A histidine at the end of a helix was the landmark of this site on a bacterial PIN domain-containing protein. In the starting antibody Fv, aromatic side chains from both chains gathered around it, while heavy CDR-H1 lay across a neighbouring hydrophobic patch.

Target: MKALVDTNIIIDALTGREPFREAAEEIFMLAANQIEDLYITASSAIDIYYLIRKHLHDSEQAKNAISKLFELFYILDVTSEDCRQALLLDIKDYEDAVISCCASCNQMDYIVTRNIKDYNESKIKAVLPDEFIKFVSGEE

Starting design: VH: EVTLKESGPALVKPTQTLTLTCTFSGFRFVNPFVALGWIRQPPGKALEWLANIDATDDKQYNPSLKNRLTISKDTSKNQVVLTMTNMDPVDTATYYCARLFIDVIYVWGQGTMVTVSS VL: DIQMTQSPSSLSASVGDRVTITCLASEDISDNLAWYQQKPGKAPKLLIYAADDLESGVPSRFSGSGSGTDYTLTISSLQPEDFATYYCQQYNRYPTTFGGGTKVEIK

Backbone model:
């Protein structure tokens, strides 16, 4: 099963943002233990690097930090076609539309996000982190 | 409500090996930007960094002490362990467990005083 | 290794005074500097990271400034609870290193 994890879920875990932290950390557990194939987009990786730069100005340590994220998550290319197709979707947030296109082009089974309604027009089913965790554990 | 609690002997004889355990709670050790580490402070003196370990099992050691230090983790017990060999009276210090986010120490344990004497 | 030279080693000041503590790095550390406060018998507490970013819950009378090799911690109006030793830390590269400390005495 292939799931694309929204940037906000990754940031929730990395920054410890309550009340979302616990569920987001469980998503990291699934990736770390190789229980599921979990993905982020290349554009998400850039956003996360920007977060690192707020704490650690451009240094070898900042590059080392992002490389460790790549040990946990597969990185999907974001193409010019994803960006162009995203303009045609009836999804309010352009970045979410790009994620939806990227997920569809790469045949993801799910998008894991806190904002399910932002993906109502997505071809790829959006699920909450807690729902995805329960599904993987065989509870639903 | 992240907490770090150090445990280990208060008194160690010269040449012995020190083993310190940090028990942590309030987070899962899965965030690759978080490290747990050890910092010491001799009485009335400055802080000295010893070692870090992160969620991906990447380890960093103070090069001045590298041959004497081993850091490891047991995530099932929520523990990080520091071993320091060949203790000497100059190693007398308070030893702190620390939680770092991108190399900044946000949380410190209360510290444990270790005295090295005959 | 990056040497951190902190000055003064101690100072005395009155409540309400503006206090300035400096930290000099032996090479450019690109604002990768943190400040810690330590009261007697207690663990250090983070005040500032990234040279000038105030940690949550730290009073606004604390501020950081500087760049390159020269960094400063300022207490704009010293309070009785600010009696402590202050340390800087560079985290630009391993091994991370600390300044020698500045003891601030109120009187």
């Amino acid at each position: 099963m292939k799931a694309l994890v929204d940037t906000n879920i990754i940031i929730d875990a990395l920054t410890g943002r309550e009340p979302f932290r616990e569920a987001a950390e469980e998503i990291f557990m699934l990736a770390a233990n190789q229980i599921e194939d979990l993905y982020i987009t290349a554009s998400s990786a850039i956003d996360i690097y920007y977060l690192i730069r707020k704490h650690l100005h451009d240094s070898e340590q900042a590059k080392n930090a992002i490389s460790k994220l790549f040990e946990l998550f597969y990185i999907l290319d974001v193409t010019s076609e994803d960006c162009r197709q995203a303009l045609l979707l009836d999804i309010k947030d352009y970045e979410d539309a790009v994620i939806s296109c990227c997920a569809s082009c790469n045949q993801m089974d799910y998008i894991v996000t806190r904002n399910i309604k932002d993906y109502n027009e997505s071809k790829i089913k959006a699920v909450l982190p807690d729902e995805f965790i329960k599904f993987v554990s065989g509870e639903e | 409500e992240v907490t770090l609690k150090e445990s280990g002997p208060a008194l160690v004889k010269p040449t012995q090996t020190l083993t310190l355990t940090c028990t942590f709670s309030g987070f899962r050790f899965v965030n690759p930007f978080v490290a747990l580490g050890w910092i010491r402070q001799p009485p009335g003196k400055a802080l000295e960094w010893l070692a870090n370990i992160d969620a991906t099992d990447d380890k960093q050691y103070n090069p001045s002490l590298k041959n004497r230090l081993t850091i490891s983790k047991d995530t099932s017990k929520n523990q990080v362990v520091l071993t320091m060999t060949n203790m000497d009276p100059v190693d007398t210090a308070t030893y702190y467990c620390a939680r770092l986010f991108i190399d900044v120490i946000y949380v410190w344990g209360q510290g444990t005083m270790v005295t090295v004497s005959s | 290794d990056i040497q951190m030279t902190q000055s003064p080693s101690s100072l005395s000041a009155s409540v309400g005074d503006r206090v300035t503590i400096t930290c000099l790095a032996s090479e450019d550390i690109s604002d990768n500097l943190a400040w810690y406060q330590q009261k007697p018998g207690k663990a250090p507490k983070l005040l500032i990271y990234a040279a000038d970013d105030l940690e949550s819950g730290v009073p606004s009378r604390f501020s950081g400034s500087g760049s390159g090799t020269d960094y400063t911690l300022t207490i704009s109006s010293l309070q009785p609870e600010d009696f402590a030793t202050y340390y800087c830390q560079q985290y630009n590269r391993y091994p991370t290193t600390f300044g020698g400390g500045t003891k601030v005495e109120i009187k």

All structures and outcomes here were computed, so each verdict reflects a prediction and none comes from an assay. Numbering is sequential along each chain, and binder residues are marked heavy or light.

## Trial 1: heavy 33

Heavy F33→Y meant a predicted loss in complex formation. The phenylalanine, in CDR-H1, had sat among target L14, I48, I52 and A65, and the variant could not be placed reliably. Tyrosine's hydroxyl probably found neither room nor a hydrogen-bond partner in that nonpolar pocket.

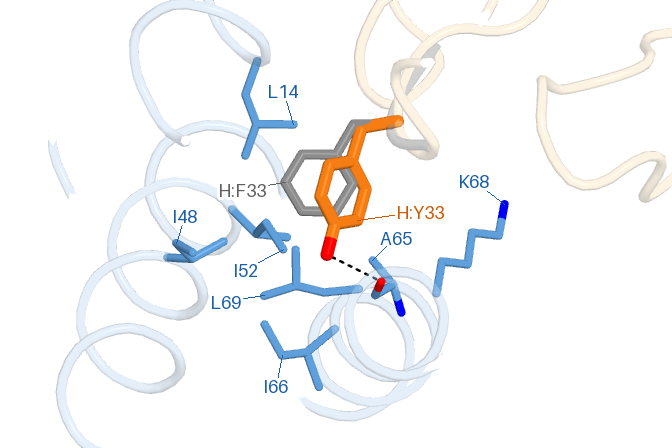
Heavy F33→Y among target L14, I48, I52 and A65, with the old side chain gray, the new one orange and target residues blue. Each close-up shows one of several predicted models, with close polar atoms joined by dashes; the text follows the consensus of the predictions, so the two can differ.

## Trial 2: light 30 and 91

The binder was altered by light S30→G and light Y91→P, and its modelled grip loosened. Light S30 had made a backbone hydrogen bond to target H57. Light Y91, in CDR-L3, had touched target L56 and hydrogen-bonded to Q61 and the H55 backbone. No dependable complex emerged. Proline removes both the ring and the backbone NH, but either replacement could have been responsible.

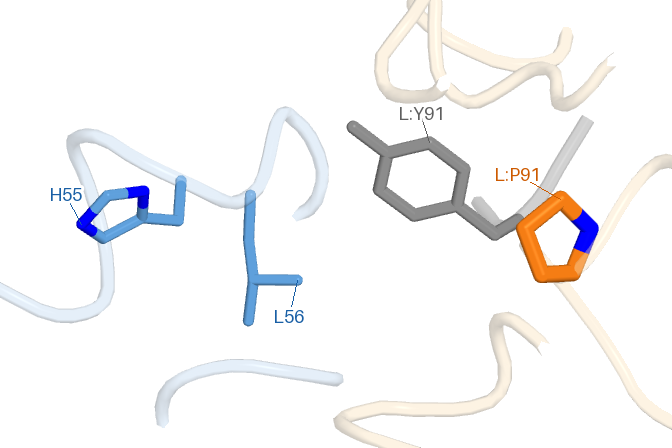
Light Y91→P beside target H55 and L56.

## Trial 3: heavy 28 and 106

With heavy R28→L and heavy Y106→D, binding was expected to be poorer. The arginine had lain along target E25, E26 and M29, forming a salt bridge with E26, while the tyrosine had rested on and hydrogen-bonded to target H55. The new arrangement was uncertain, though giving up a charge pair and an aromatic contact could each plausibly hurt.

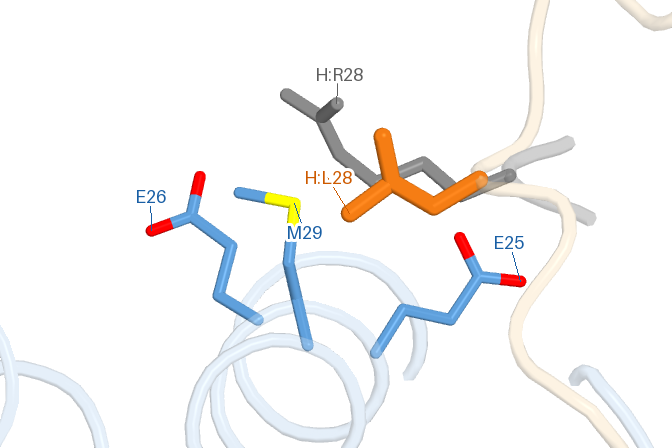
Heavy R28→L beside target E25, E26 and M29.

## Trial 4: heavy 30

The computed consequence of heavy V30→L was a large loss in binding. Valine had fitted against target E25, F28 and M29, whereas leucine yielded no trustworthy binding mode. Both are hydrophobic, so the likely problem was shape: leucine reaches farther and branches one carbon later.

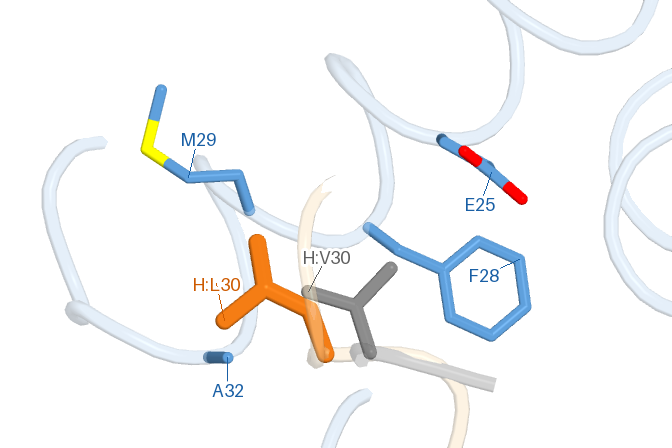
Heavy V30→L against target E25, F28, M29 and A32.

## Trial 5: heavy 32

Heavy P32→W greatly loosened the predicted grip. Proline had nestled among target L14, F28, K68, L69 and L72, and the model gave the variant no clear placement. An indole was probably too big for that hollow, and CDR-H1 may also have missed proline's rigidity.

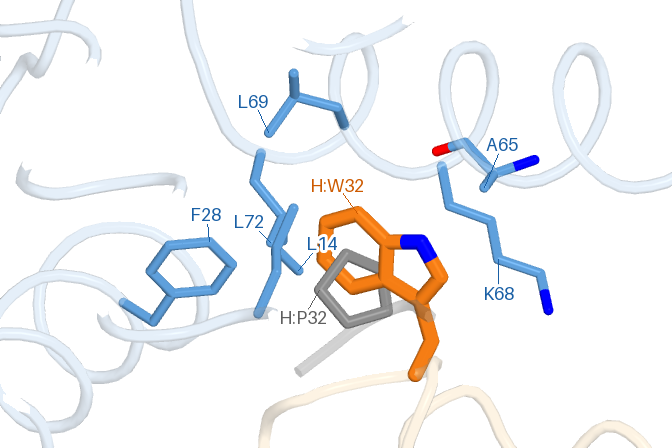
Heavy P32→W among target L14, F28, K68, L69 and L72.

## Trial 6: heavy 31

After heavy N31→W, binding was predicted to be far poorer. Asparagine had hydrogen-bonded to the backbone of target A13 and L14. Such bonds demand a precise distance and angle, which a bulky tryptophan was unlikely to reproduce, although its contacts could not be read with confidence.

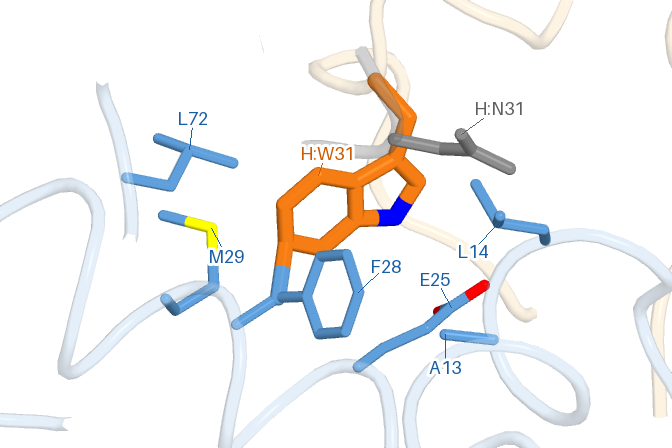
Heavy N31→W near target A13, L14 and F28.

## Trial 7: heavy 54 and light 49

Pairing heavy D54→G with light Y49→W brought a predicted loss in complex formation. The CDR-H2 aspartate had formed a salt bridge with target K68, and the framework tyrosine had leaned on target H55. Glycine cannot keep that bridge and tryptophan may have crowded the histidine, but the structure was unresolved and the two effects could not be separated.

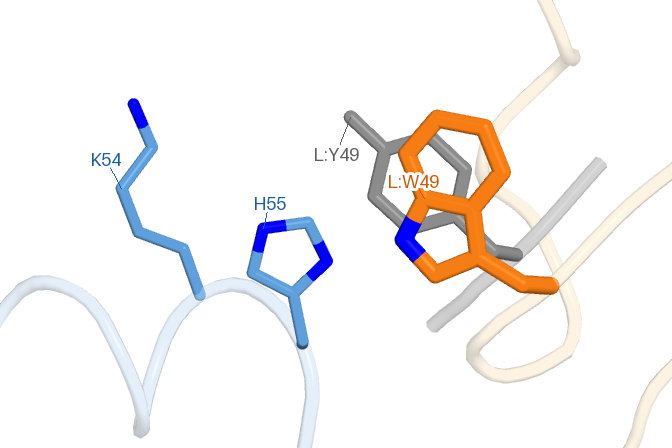
Light Y49→W beside target K54 and H55.

## Trial 8: light 30 and 32

CDR-L1 received light S30→T and light N32→D, and the modelled hold slackened. Both original residues had hydrogen-bonded to target H57, and the asparagine had also touched target L56. The variant's position was unclear. Aspartate lacks the amide NH₂ that can donate to a backbone carbonyl, a possible cause, though threonine may have contributed.

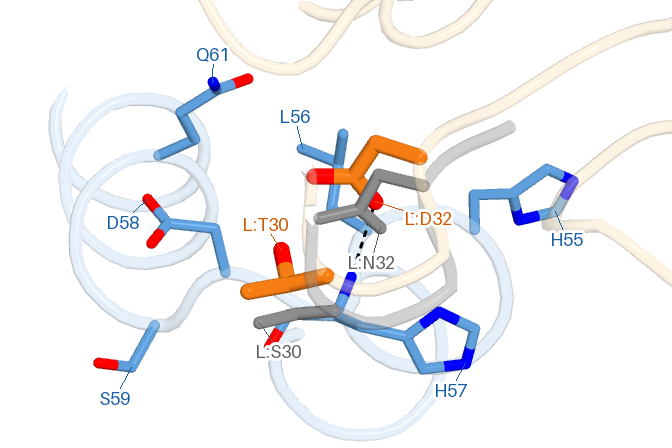
Light N32→D and S30→T near target L56, H57 and D58.

## Trial 9: heavy 30

With heavy V30→T, much poorer binding was expected. Threonine has nearly valine's shape, yet no convincing complex formed. The likely cost was a hydroxyl where a methyl had suited target F28 and M29. Together with the leucine result, this suggested that both polarity and size mattered.

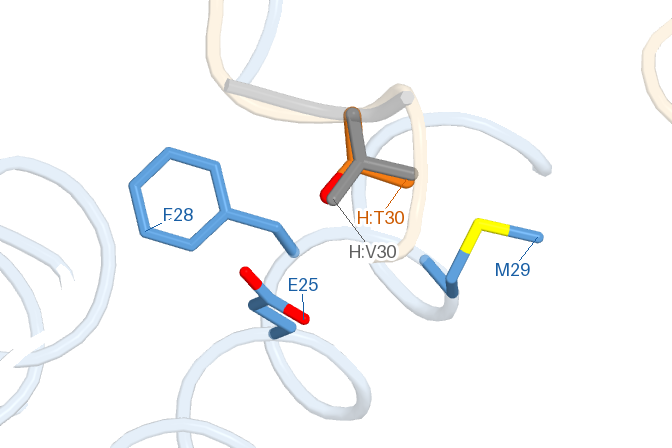
Heavy V30→T against target E25, F28 and M29.

## Trial 10: heavy 102

Heavy I102→L produced a large predicted gain in complex formation. This CDR-H3 residue touched target I52, H55 and L56 both before and after, so the contacts alone did not explain it. Moving the branch away from the backbone may have let the side chain settle better. The replacement was carried forward in the best design so far.

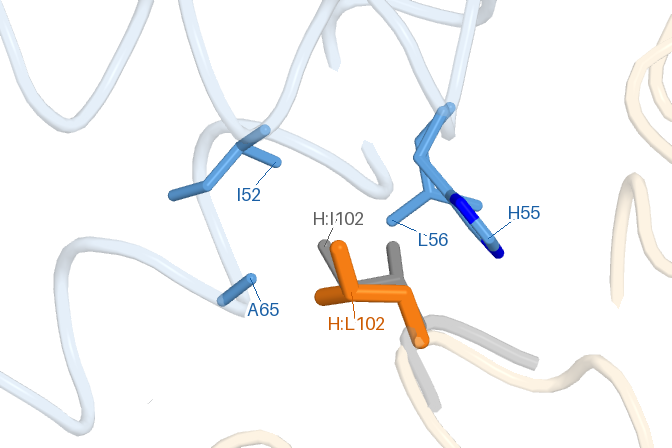
Heavy I102→L against target I52, H55 and L56.

## Trial 11: light 30

Adding light S30→N left the predicted grip about as it was. In the best design so far, serine simply rested against target H57, while asparagine made a backbone hydrogen bond to it. Such a bond needs no particular side chain, which may explain the indifference. Serine was kept.

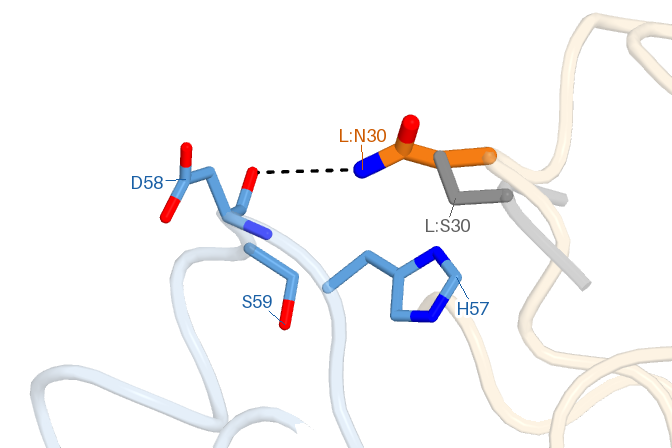
Light S30→N beside target H57, D58 and S59.

## Trial 12: heavy 27 and 33

With heavy F27→Q and heavy F33→Y, binding was computed to be far poorer. Heavy F27 had only grazed target R21 and E25, whereas heavy F33 had been surrounded by target L14, I48, I52, A65 and L69. No reliable geometry remained. The tyrosine had already hurt alone, and glutamine may also have unsettled the loop, but it was never tested separately.

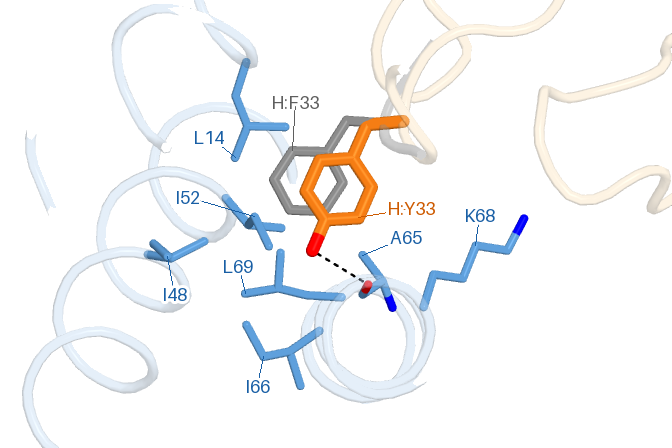
Heavy F33→Y among target L14, I48, I52, A65 and L69.

## Trial 13: heavy 30

Heavy V30→A led to a predicted loss in binding. Alanine still touched target F28 and M29 but no longer reached E25. Underfilling this spot seemed less damaging than adding bulk or polarity, although leucine and threonine had been tried on the starting design.

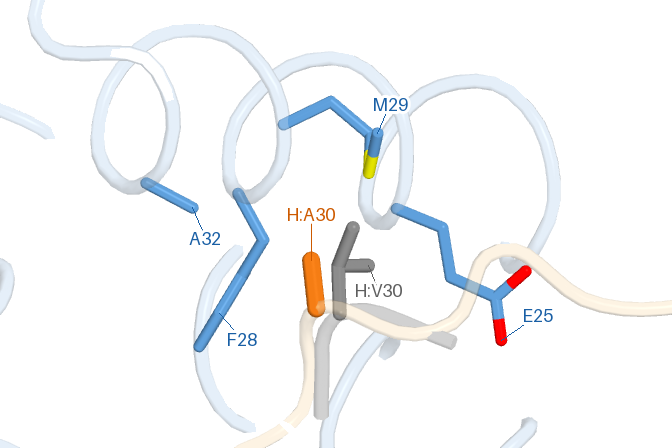
Heavy V30→A against target E25, F28 and M29.

## Trial 14: heavy 102

The binder was altered by heavy L102→P, and its modelled hold weakened sharply. Leucine had lain against target I52, H55 and L56, while the proline variant found no well-defined seat. Proline's short reach and constrained backbone probably spoiled both the packing and the shape of CDR-H3.

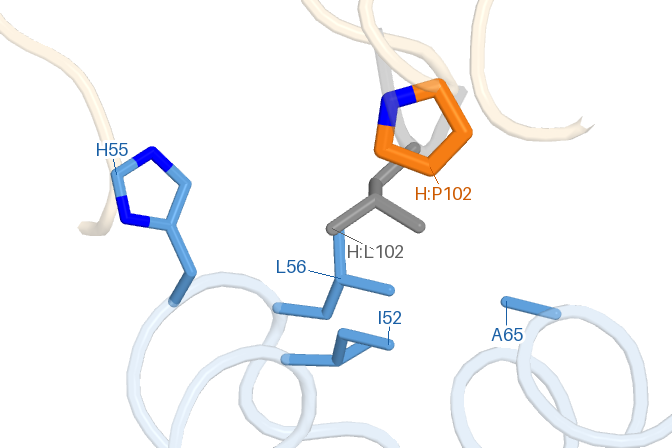
Heavy L102→P near target I52, H55 and L56.

## Trial 15: heavy 55 and 103

With heavy A55→F and heavy D103→Y, binding was expected to be better. In CDR-H2, alanine had made no lasting contact, and phenylalanine reached target A32 and L72. In CDR-H3, aspartate had only brushed target L56 and Q61, and tyrosine lay against both and hydrogen-bonded to Q61. Each ring seemed to cover underused surface, so neither could take sole credit. Both joined the best design so far.

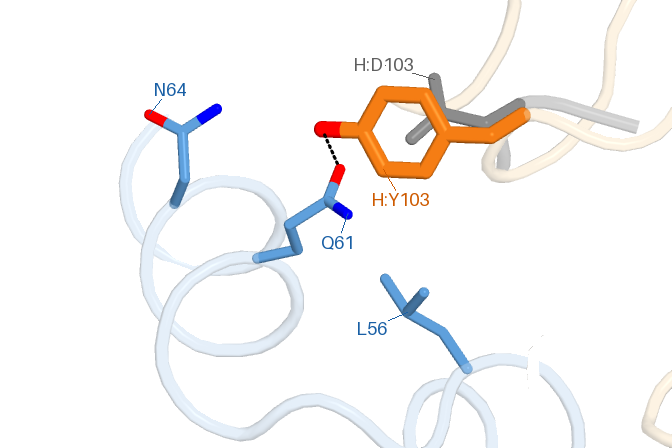
Heavy D103→Y beside target L56, Q61 and N64.

## Trial 16: heavy 26 and light 30

Heavy G26→R with light S30→D gave a computed loss in complex formation. Glycine's backbone had hydrogen-bonded to target R21, which arginine hardly touched, perhaps because like charges repel. Light 30 went from a faint contact with target H57 to a backbone hydrogen bond. The heavy replacement was the more obvious suspect, but it was not isolated.

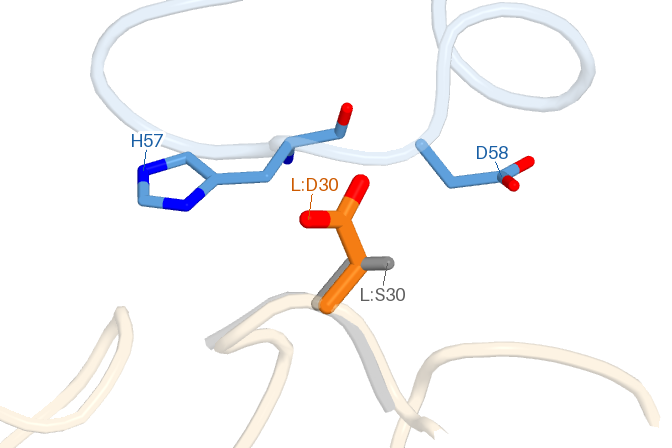
Light S30→D beside target H57 and D58.

## Trial 17: heavy 31 and light 53

Heavy N31→D and light D53→G together loosened the predicted grip. The new aspartate lost the hydrogen bonds to the backbone of target A13 and L14, and sat against target F28, near the like charge of E25. Light 53, in CDR-L2, gave up only a marginal contact with target K54.

The neighbours shifted too. Heavy R28, P32 and F33 lost packing against target E25, L14 and I48 respectively. Meanwhile heavy F33 picked up target I10, and heavy T56 reached target K68 and E71. This looked like CDR-H1 slipping without its amide anchor, though the light replacement could not be excluded.

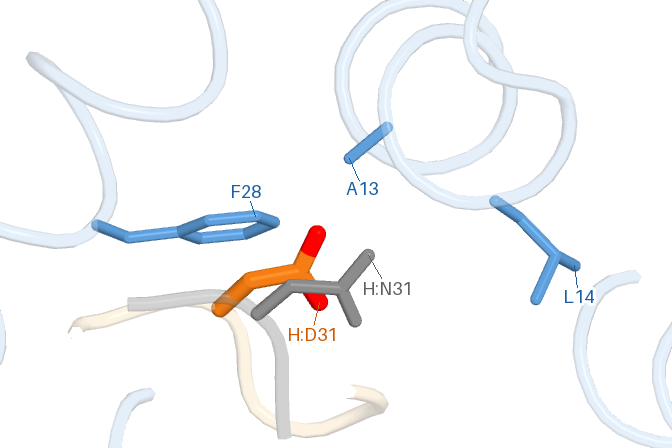
Heavy N31→D near target A13, L14 and F28.

## The best design and what the predictions favored

The best design overall came from trial 15. It carried heavy A55→F, I102→L and D103→Y, and was predicted to bind far better than the start.

Final design: VH: EVTLKESGPALVKPTQTLTLTCTFSGFRFVNPFVALGWIRQPPGKALEWLANIDFTDDKQYNPSLKNRLTISKDTSKNQVVLTMTNMDPVDTATYYCARLFLYVIYVWGQGTMVTVSS VL: DIQMTQSPSSLSASVGDRVTITCLASEDISDNLAWYQQKPGKAPKLLIYAADDLESGVPSRFSGSGSGTDYTLTISSLQPEDFATYYCQQYNRYPTTFGGGTKVEIK

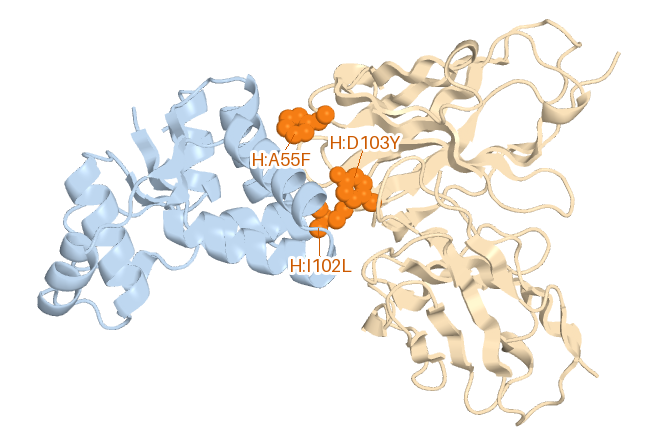
The whole final complex, with the target pale blue, the binder pale orange and the side chains that differ from the start as orange spheres.

The predictions favored a closely fitted heavy CDR-H1 on the patch around target L14 and F28. That meant a compact nonpolar valine at heavy 30, an asparagine at heavy 31 to bond to the target backbone, proline at heavy 32 and phenylalanine at heavy 33. Near target H55, leucine at heavy 102 gave the clearest single gain, and aromatic rings at heavy 55 and 103 helped as a pair.

On weaker evidence from paired replacements, the predictions also favored keeping heavy R28 and D54 opposite target E26 and K68, the tyrosines at heavy 106, light 49 and light 91 around target H55, and light N32 at target H57. Light 30 accepted serine or asparagine. The things to avoid were extra bulk or hydroxyls at heavy 30 to 33, a smaller side chain at heavy 30, proline at heavy 102, and probably any charge placed beside a like charge on the target.